A histidine on an exposed β-strand marks this site on the target, a ChrR-like cupin domain-containing protein from Burkholderiaceae. It offers a partner both backbone hydrogen bonds and a polar ring. The binder is a 73-residue minibinder. None of these designs has been made or assayed; all structures and outcomes are computed.

Target sequence: MRSNLIERTWTNLDAAPLASSAVMHLTDPTEAQWVGIVDLAASASYTLEAGHRHDLYVLQGHVEINGQTLEADDFLIRSDASVINAGENGARLLLYREATNSRGDSLVRRASERVWRAGVNPRMHVVPLAGGAQHVSLVAWQPGAHTGDHTHPRGEEIFVLSGELRDAENRYPAGTWLRLHPGARHAPFADTPTTILLRHGHLSDQHA

Starting binder: SRRRLRIIVERLFPDGRRTPRRLSRRAFAAFLAALAGGREPFGDPEPAIYEVRIIDDDGRENRRWLEILEDSR

Folding the sequences together gives this model.
């Protein structure tokens, strides 16, 4: 019996871009914990609305935001209204959005500054990108890496940046977004070099 | 093994109206090609959000939404 606690959507990251800017919503457009892929045409802009925290990962190209240039694989968090401007060749962004009362929060983690640390076992390595109430990290899986069967009491989200994550029933190639709600079980593994963006701690808003 | 997919594309309008259409694989490829060429595939006014549901023989559903931004074309 399959659990209904796991959501997934796949996007072909190698597909040719549309003629115009577009958003592929990976969650319902009205979702409180919203996730999407934003394709910006050359020199197009995109507005980050006030009252929200946005976590932004550059998948392709480059953008300028708040006086800073972000290249592919750079990561940023913003909690203020902002305008993203794509470079002359456009950009593709992975974007997370949620309401927040915070103001002025800003964080930049550049790919050029990463230090990979040992993960839960010798075949896995991690780069923390953000902490606090919502943990964000990159996780690299060497071939043969696995975590065993487990659950996350606070849920988790995975975006496969490169390679392919697997479990006994499914394959999750690059471009796959997964949301494991609290109580979901999985036993992921990788047979090829695989990198994921991992977020957790954000789906347990029910604690009163 | 042979897979049969049900593909349902639905235009979401700002007033809450929804118009679902079942597409063959060929019609869905044409839908994506029209969007890639900067054309609205159903002849509707812009802007547009499309809900895409892909349902396999086991009833498993993959759902996503594609939004074309106002400066398209």
């Amino acid at each position: 019996m399959r659990s209904n606690l796991i959501e997934r959507t796949w996007t072909n990251l190698d597909a040719a871009p549309l003629a115009s800017s577009a958003v592929m919503h990976l969650t319902d457009p009205t979702e409180a914990q919203w996730v999407g892929i934003v394709d910006l045409a050359a020199s197009a802009s995109y507005t980050l609305e006030a009252g929200h925290r946005h976590d932004l990962y550059v998948l392709q190209g480059h953008v300028e935001i708040n006086g800073q240039t972000l290249e592919a694989d750079d990561f940023l968090i913003r909690s203020d209204a902002s305008v993203i401007n794509a470079g002359e060749n456009g950009a593709r962004l992975l974007l997370y959005r949620e309401a927040t009362n915070s103001r002025g929060d800003s964080l930049v983690r550049r790919a050029s500054e990463r230090v990979w640390r040992a993960g839960v076992n010798p075949r896995m390595h991690v780069v923390p990108l953000a902490g606090g109430a919502q943990h964000v990290s990159l996780v690299a899986w060497q071939p043969g890496a696995h975590t065993g069967d487990h659950t996350h009491p606070r849920g988790e989200e995975i975006f496969v940046l490169s390679g392919e994550l697997r479990d006994a029933e499914n394959r999750y190639p690059a471009g796959t977004w997964l949301r494991l709600h609290p109580g979901a079980r999985h036993a992921p593994f990788a047979d090829t070099p695989t990198t994921i963006l991992l977020r957790h701690g954000h789906l347990s808003d029910q604690h009163a | 093994s042979r897979r049969r997919l049900r593909i349902i594309v639905e235009r979401l309008f700002p007033d809450g109206r929804r118009t679902p259409r079942r597409l063959s694989r060929r019609a869905f490829a044409a839908f994506l090609a029209a969007l890639a060429g900067g054309r609205e595939p159903f002849g509707d006014p812009e802007p547009a959000i499309y809900e895409v549901r892909i349902i396999d023989d086991d009833g498993r559903e993959n759902r996503r939404w594609l939004e074309i931004l106002e400066d398209s074309r």

The binder's third strand pairs with the target's strand, with backbone hydrogen bonds from binder Trp65 and Glu67 to target His25 and Val23, respectively. Binder Leu69, in the following loop, extends the pairing to target Ser21. Each candidate is built on the best design so far, the incumbent, and compared with it. Substitutions carry forward only when their candidate becomes the incumbent.

## Candidate 1: E67T

The predicted verdict on E67T is greatly reduced binding. Besides pairing with target Val23, binder Glu67 hydrogen-bonds to target His25. Threonine is shorter and uncharged, so it may be a poorer partner for the ring, although the candidate has no reliable pose in which to check this.

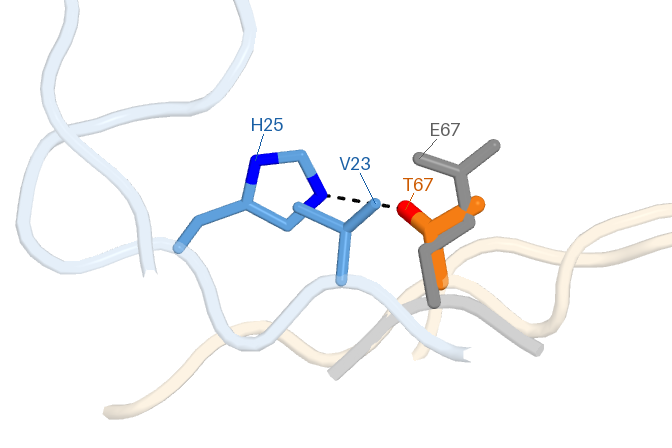
E67T beside target Val23 and His25, with the old side chain gray, the new one orange and target residues blue. In every panel, a dashed line is a polar contact in that particular model; a bond that most other predictions lack is treated as absent in the text.

## Candidate 2: E67P

Consider E67P, which is expected to worsen binding sharply. No trustworthy complex emerges. Proline lacks both the carboxylate and a backbone NH, so it plausibly disrupts the pairing with target Val23 as well as the bond to His25.

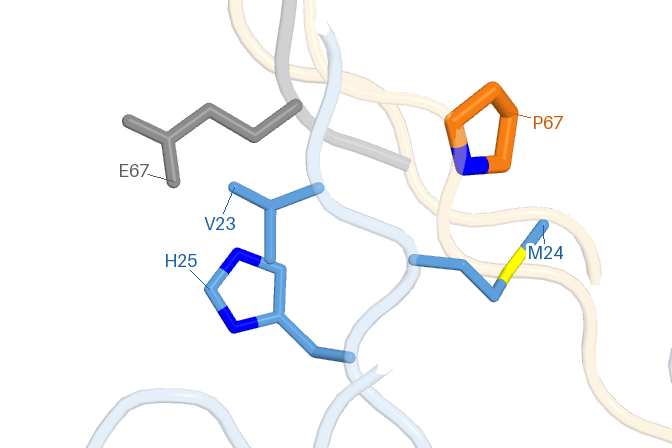
E67P laid onto the incumbent's pose, with target Val23, Met24 and His25.

## Candidate 3: L66F/I68Q

Per the model, L66F/I68Q probably leaves affinity about the same. Both positions lie in the binder's third strand. Phe66 rests against target Met24 as leucine does, while Gln68 only grazes target Ser21 and Ala22, part of the stretch that isoleucine brushes. A new hydrogen bond from binder Arg73 to the backbone of target Ala42 brings no evident net benefit, and the incumbent stays.

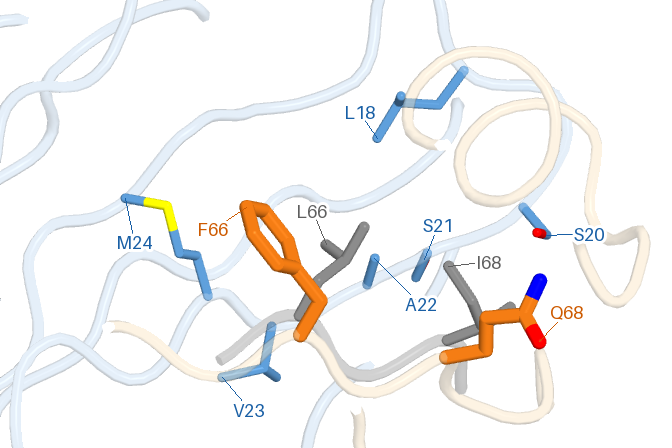
L66F/I68Q with target Leu18 and Ser20 through Met24.

## Candidate 4: E67H/L69Y

Against this target, E67H/L69Y is predicted to be a far worse binder than the incumbent. It replaces both the glutamate that bonds to target His25 and the leucine that nestles among target Ser21, Ala22, Val23 and Tyr46. The rings may fit poorly, but with two changes and an uncertain pose, neither can be singled out.

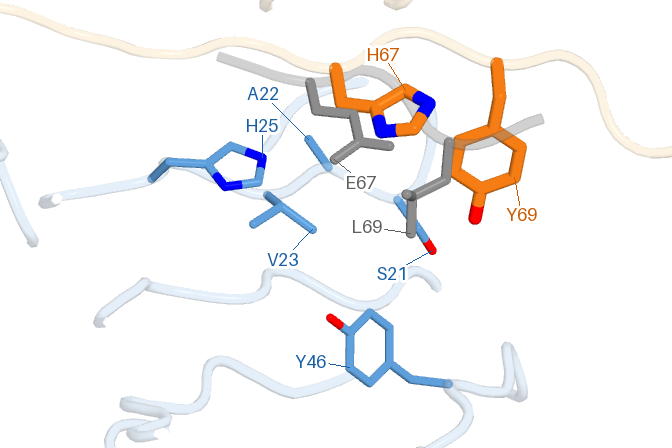
E67H/L69Y overlaid on the incumbent's pose, with target Ser21, Ala22, Val23, His25 and Tyr46.

## Candidate 5: L69G

For L69G, the computed verdict is much weaker binding. Glycine removes the side chain that covers target Ala22, Val23 and Tyr46, and it makes the binder's loop more flexible. It could in principle still pair with target Ser21, yet no convincing pose appears, suggesting that the backbone bond alone is insufficient.

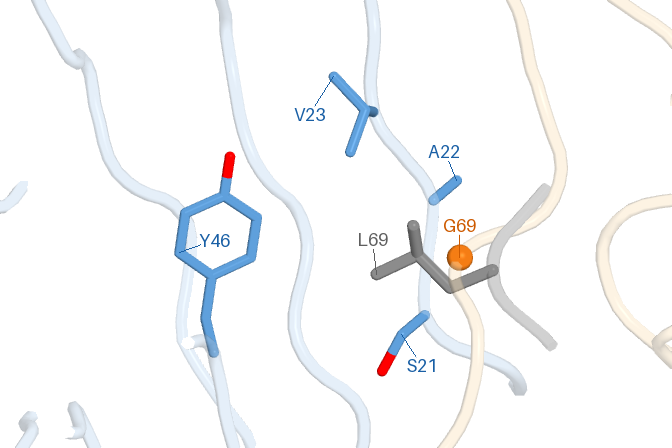
L69G with target Ser21, Ala22, Val23 and Tyr46.

## Candidate 6: L35I/L69Q

Take L35I/L69Q, which is expected to weaken binding. Leu35, in the binder's first helix, only skims target Leu18 and Ala19, whereas binder Leu69 is well packed. A polar amide on that largely nonpolar patch is the likelier cause, but the candidate's placement is uncertain and the two effects are not separated.

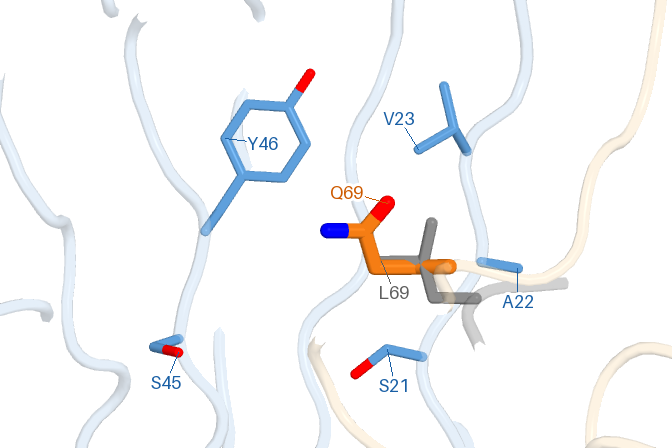
L69Q with target Ser21, Ala22, Val23, Ser45 and Tyr46.

## Candidate 7: E67L

According to the model, E67L probably lowers affinity a great deal. Leucine generally suits a strand, but its side chain cannot hydrogen-bond to target His25. The candidate finds no dependable pose, which suggests that nonpolar bulk cannot stand in for glutamate here.

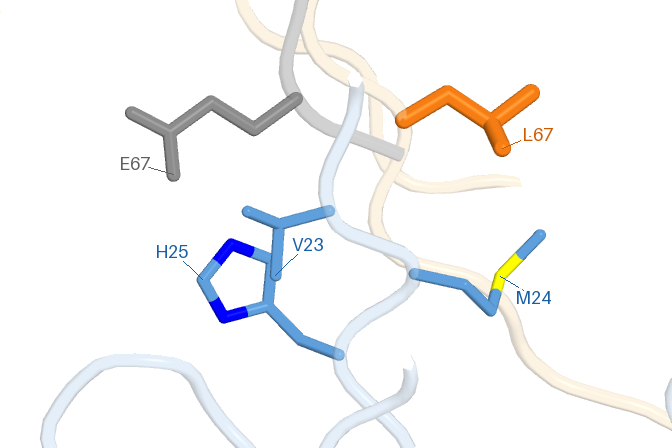
E67L placed on the incumbent's pose, with target Val23, Met24 and His25.

## Candidate 8: L69K

The L69K variant is a worse predicted binder than the incumbent. Lysine's methylene groups might partly imitate leucine against target Val23 and Tyr46, but the chain is flexible, unbranched and charged at its tip. Where it would actually lie is unclear, since the modelled complex is unreliable.

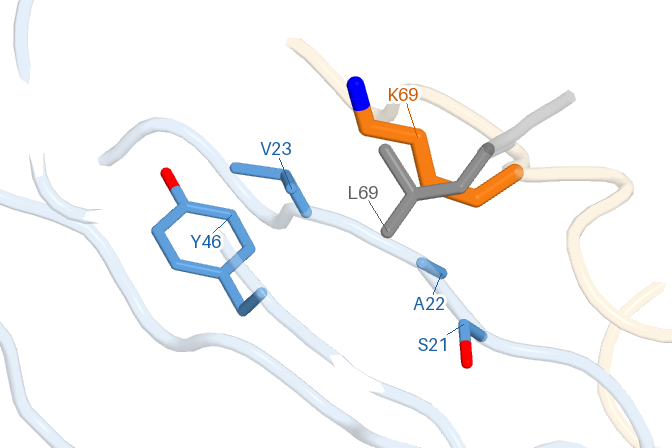
L69K with target Ser21, Ala22, Val23 and Tyr46.

## Candidate 9: L69S

The verdict on L69S is a large drop in predicted binding, with no well-defined pose. Small, polar serine is unlikely to cover the patch around target Val23 and Tyr46. Like glycine, it fares worse than the longer lysine, pointing to a need for hydrocarbon bulk at binder position 69.

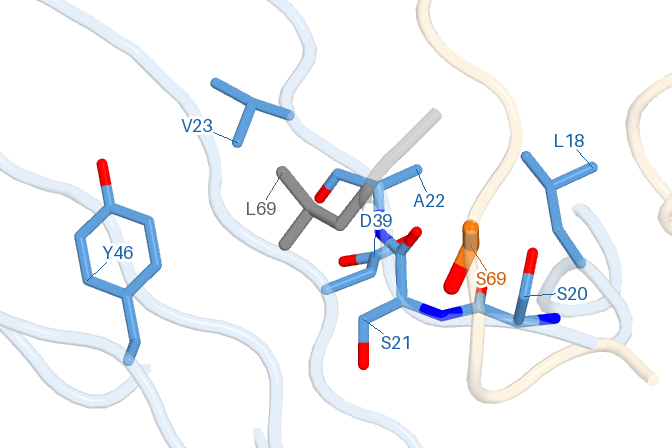
L69S laid onto the incumbent's pose, with target residues including Ser21, Ala22, Val23 and Tyr46.

## Candidate 10: L35I/W65F

Consider L35I/W65F, which tends to worsen binding in the predictions. Binder Trp65 spreads across target His25, Thr27, Asp28 and Pro29, where the strand gives way to a loop. Phenylalanine's smaller ring may cover too little of this surface, though no firm pose supports that reading and the helix substitution could contribute.

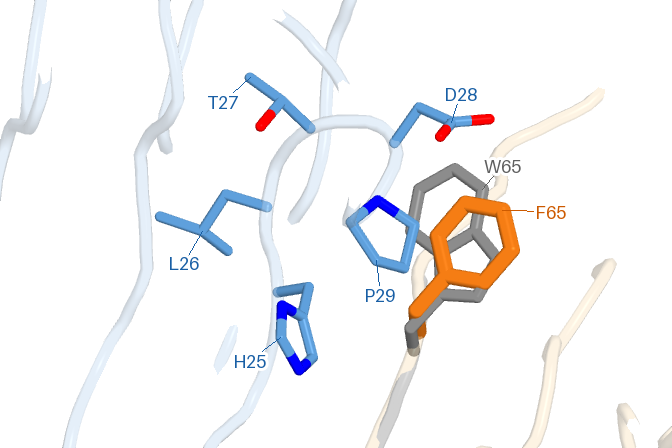
W65F with target His25 through Pro29.

## Candidate 11: W65L

Per the model, W65L probably lowers affinity for the target. Here the tryptophan is changed alone, and the binder can no longer be placed with confidence. Leucine keeps the position hydrophobic, so the target surface from His25 to Pro29 appears to favor a broad, flat ring as well.

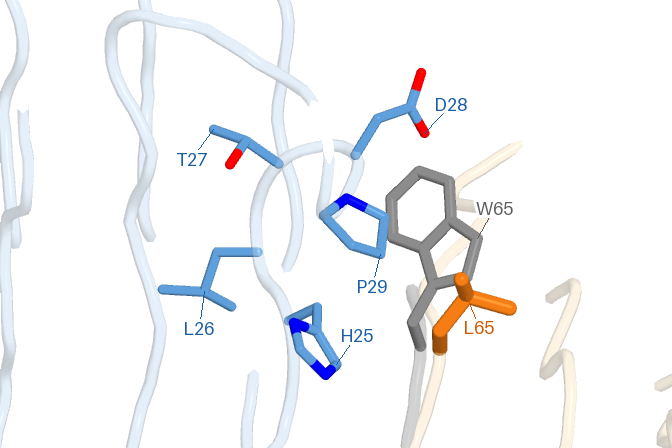
W65L with target His25 through Pro29.

## Candidate 12: R64F

Against this target, R64F is predicted to be a far better binder than the incumbent. Arg64, in the binder's third strand, leans only on target Met24, while phenylalanine lies against both Met24 and Thr9, bridging two target strands. An uncharged ring plausibly suits methionine's thioether and threonine's methyl group better than arginine does.

New hydrogen bonds also appear nearby: binder Arg60 reaches target Asn170 and the backbone of Glu169, and binder Asn62 reaches the backbone of target Trp10. The ring may help seat this whole end of the strand. The R64F candidate becomes the incumbent.

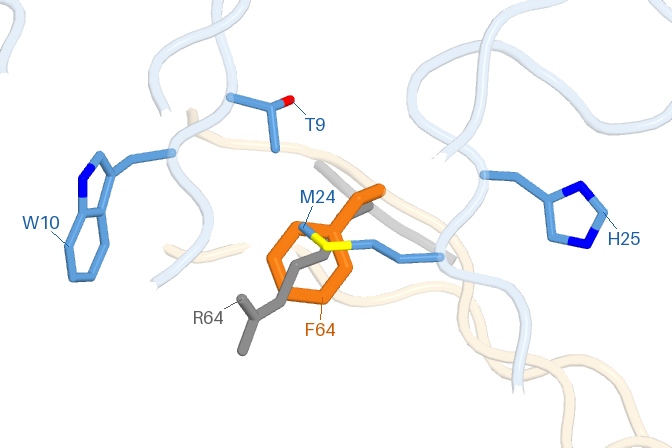
R64F with target Thr9, Trp10, Met24 and His25.

## Candidate 13: W65F/E67T

The computed verdict on W65F/E67T is greatly reduced binding, although both positions keep their backbone pairing. Binder Phe65 still meets target His25, Asp28 and Pro29, but loses the contacts with Leu26 and Thr27 that tryptophan makes in the incumbent. Binder Thr67 sits against target His25 and still hydrogen-bonds to it, so glutamate's advantage may lie in its charge or reach. The loss cannot be apportioned between the two substitutions.

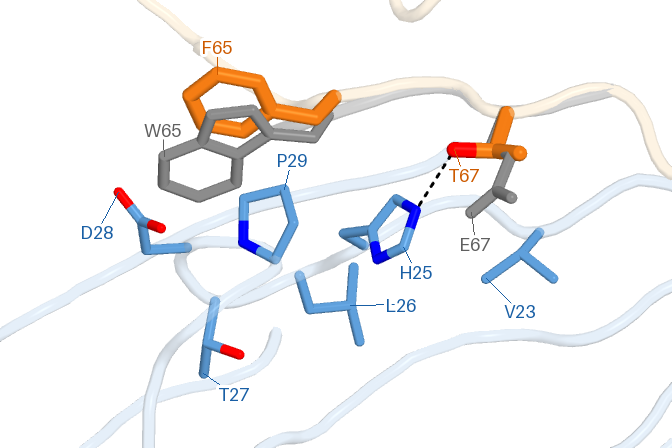
W65F/E67T with target Val23 and His25 through Pro29.

## Candidate 14: L35I/D58R

Take L35I/D58R, which is expected to improve binding. Neither position holds a steady target contact in the incumbent. Afterward, Ile35 in the binder's helix brushes target Ala22, and Arg58 in a binder loop just reaches target Glu169, while binder Arg60 loses its bond to that residue's backbone.

Swapping a negative charge for a positive one near a glutamate may help, but such light contacts do not fully explain the gain, and neither substitution is tested alone. Both join R64F in the new incumbent.

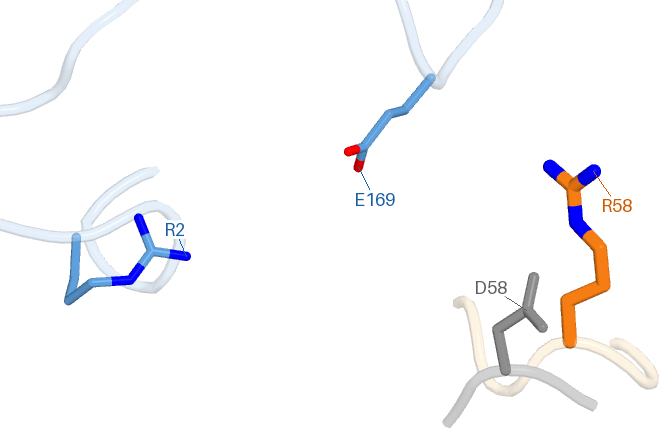
D58R with target Arg2 and Glu169.

## Candidate 15: E67K

In the model, E67K probably lowers affinity. Binder Lys67 keeps the backbone pairing with target Val23 but loses the hydrogen bond to His25, and binder Ile49 comes away from target Pro29. The result fits a preference for an acidic partner beside the histidine.

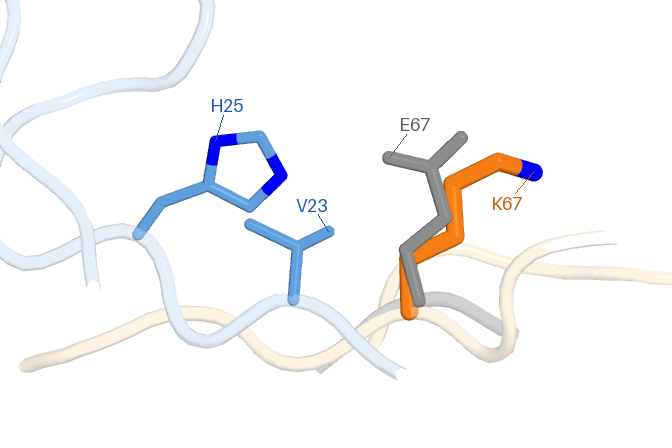
E67K with target Val23 and His25.

## Candidate 16: F64V

The F64V variant is computed to be a worse binder than the incumbent. Valine still touches target Thr9 and Met24 and even adds Trp10, so the contacts alone do not account for the decline. Phenylalanine's larger face may simply cover that surface more fully.

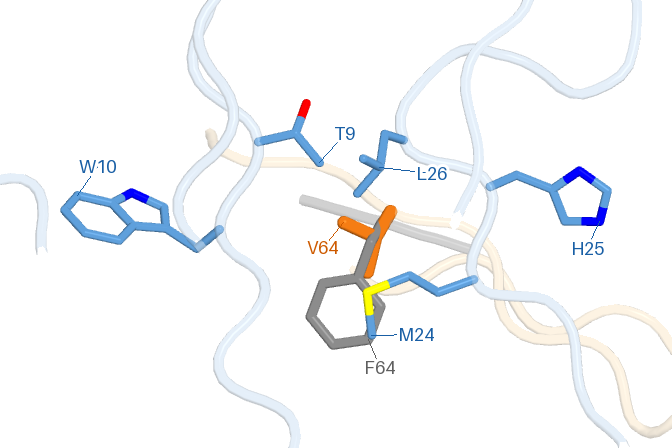
F64V with target Thr9, Trp10, Met24, His25 and Leu26.

## Candidate 17: R63Y

The predicted verdict on R63Y is reduced binding. Arg63, in the binder's third strand, hydrogen-bonds through its backbone to target Thr9. With tyrosine that bond is gone, leaving only a glancing contact with target Leu26. Since tyrosine has the same backbone groups, the effect is presumably indirect, perhaps a small shift of the strand.

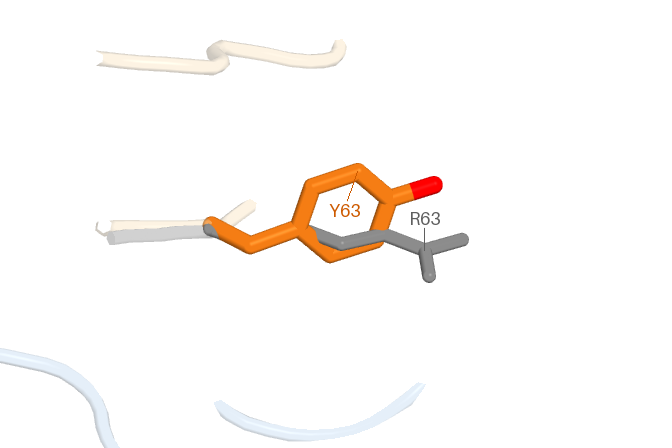
R63Y, with no target residue near enough to be drawn.

## Candidate 18: I68L

Consider I68L, which is expected to leave binding essentially alone. Both isomers make only faint contact with target Ser20, Ser21 and Ala22, so moving the side-chain branch probably changes little at the interface. The incumbent keeps Ile68.

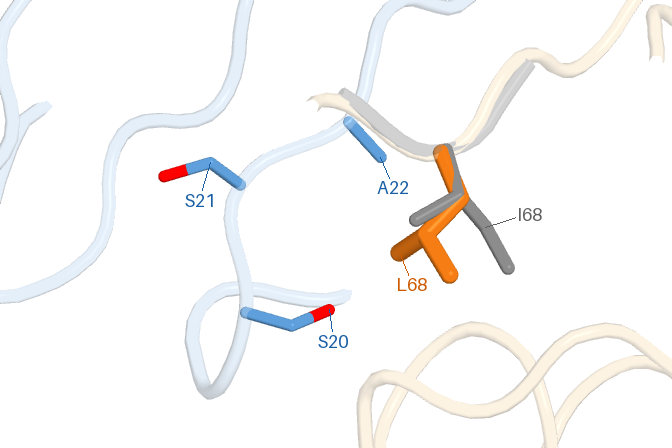
I68L with target Ser20, Ser21 and Ala22.

## What the target wants from a binder

The best design overall is candidate 14, which carries L35I/D58R/R64F. It has a confidently modelled interface and is predicted to bind far better than the starting design.

Final sequence: SRRRLRIIVERLFPDGRRTPRRLSRRAFAAFLAAIAGGREPFGDPEPAIYEVRIIDDRGRENRFWLEILEDSR

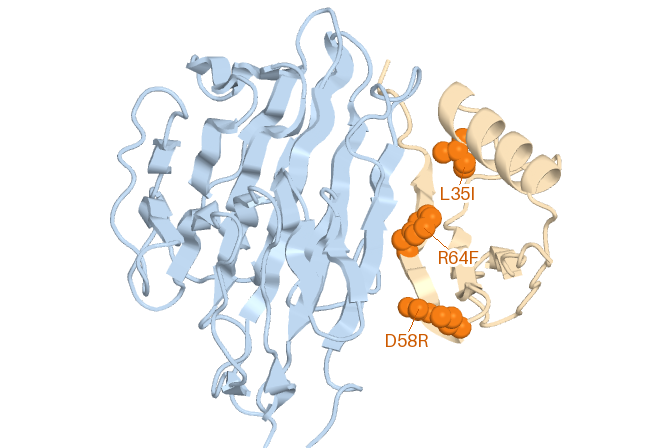
The final complex, with the target pale blue, the binder pale orange and the L35I/D58R/R64F side chains as orange spheres.

The predictions favor a binder that pairs its backbone with target Ser21, Val23 and His25. Further hydrogen bonds support it, from binder Ala36, Arg60, Asn62 and Arg63 to target Ala19, Asn170, Trp10 and Thr9, respectively.

Four binder side chains appear to carry the interface. Position 64 favors an aromatic ring over target Thr9 and Met24, with phenylalanine ahead of arginine and valine. Position 65 favors tryptophan's broad face against the target from His25 to Pro29. Position 67 favors glutamate beside target His25, and position 69 favors leucine's nonpolar bulk against target Ala22, Val23 and Tyr46.

Binder positions 66 and 68 tolerate the few substitutions tried, and Ile35 with Arg58 is favored as a pair at the periphery. The predictions argue against smaller side chains at 64 or 65, tyrosine at 63, neutral or positive residues at 67, and small, polar or charged residues at 69.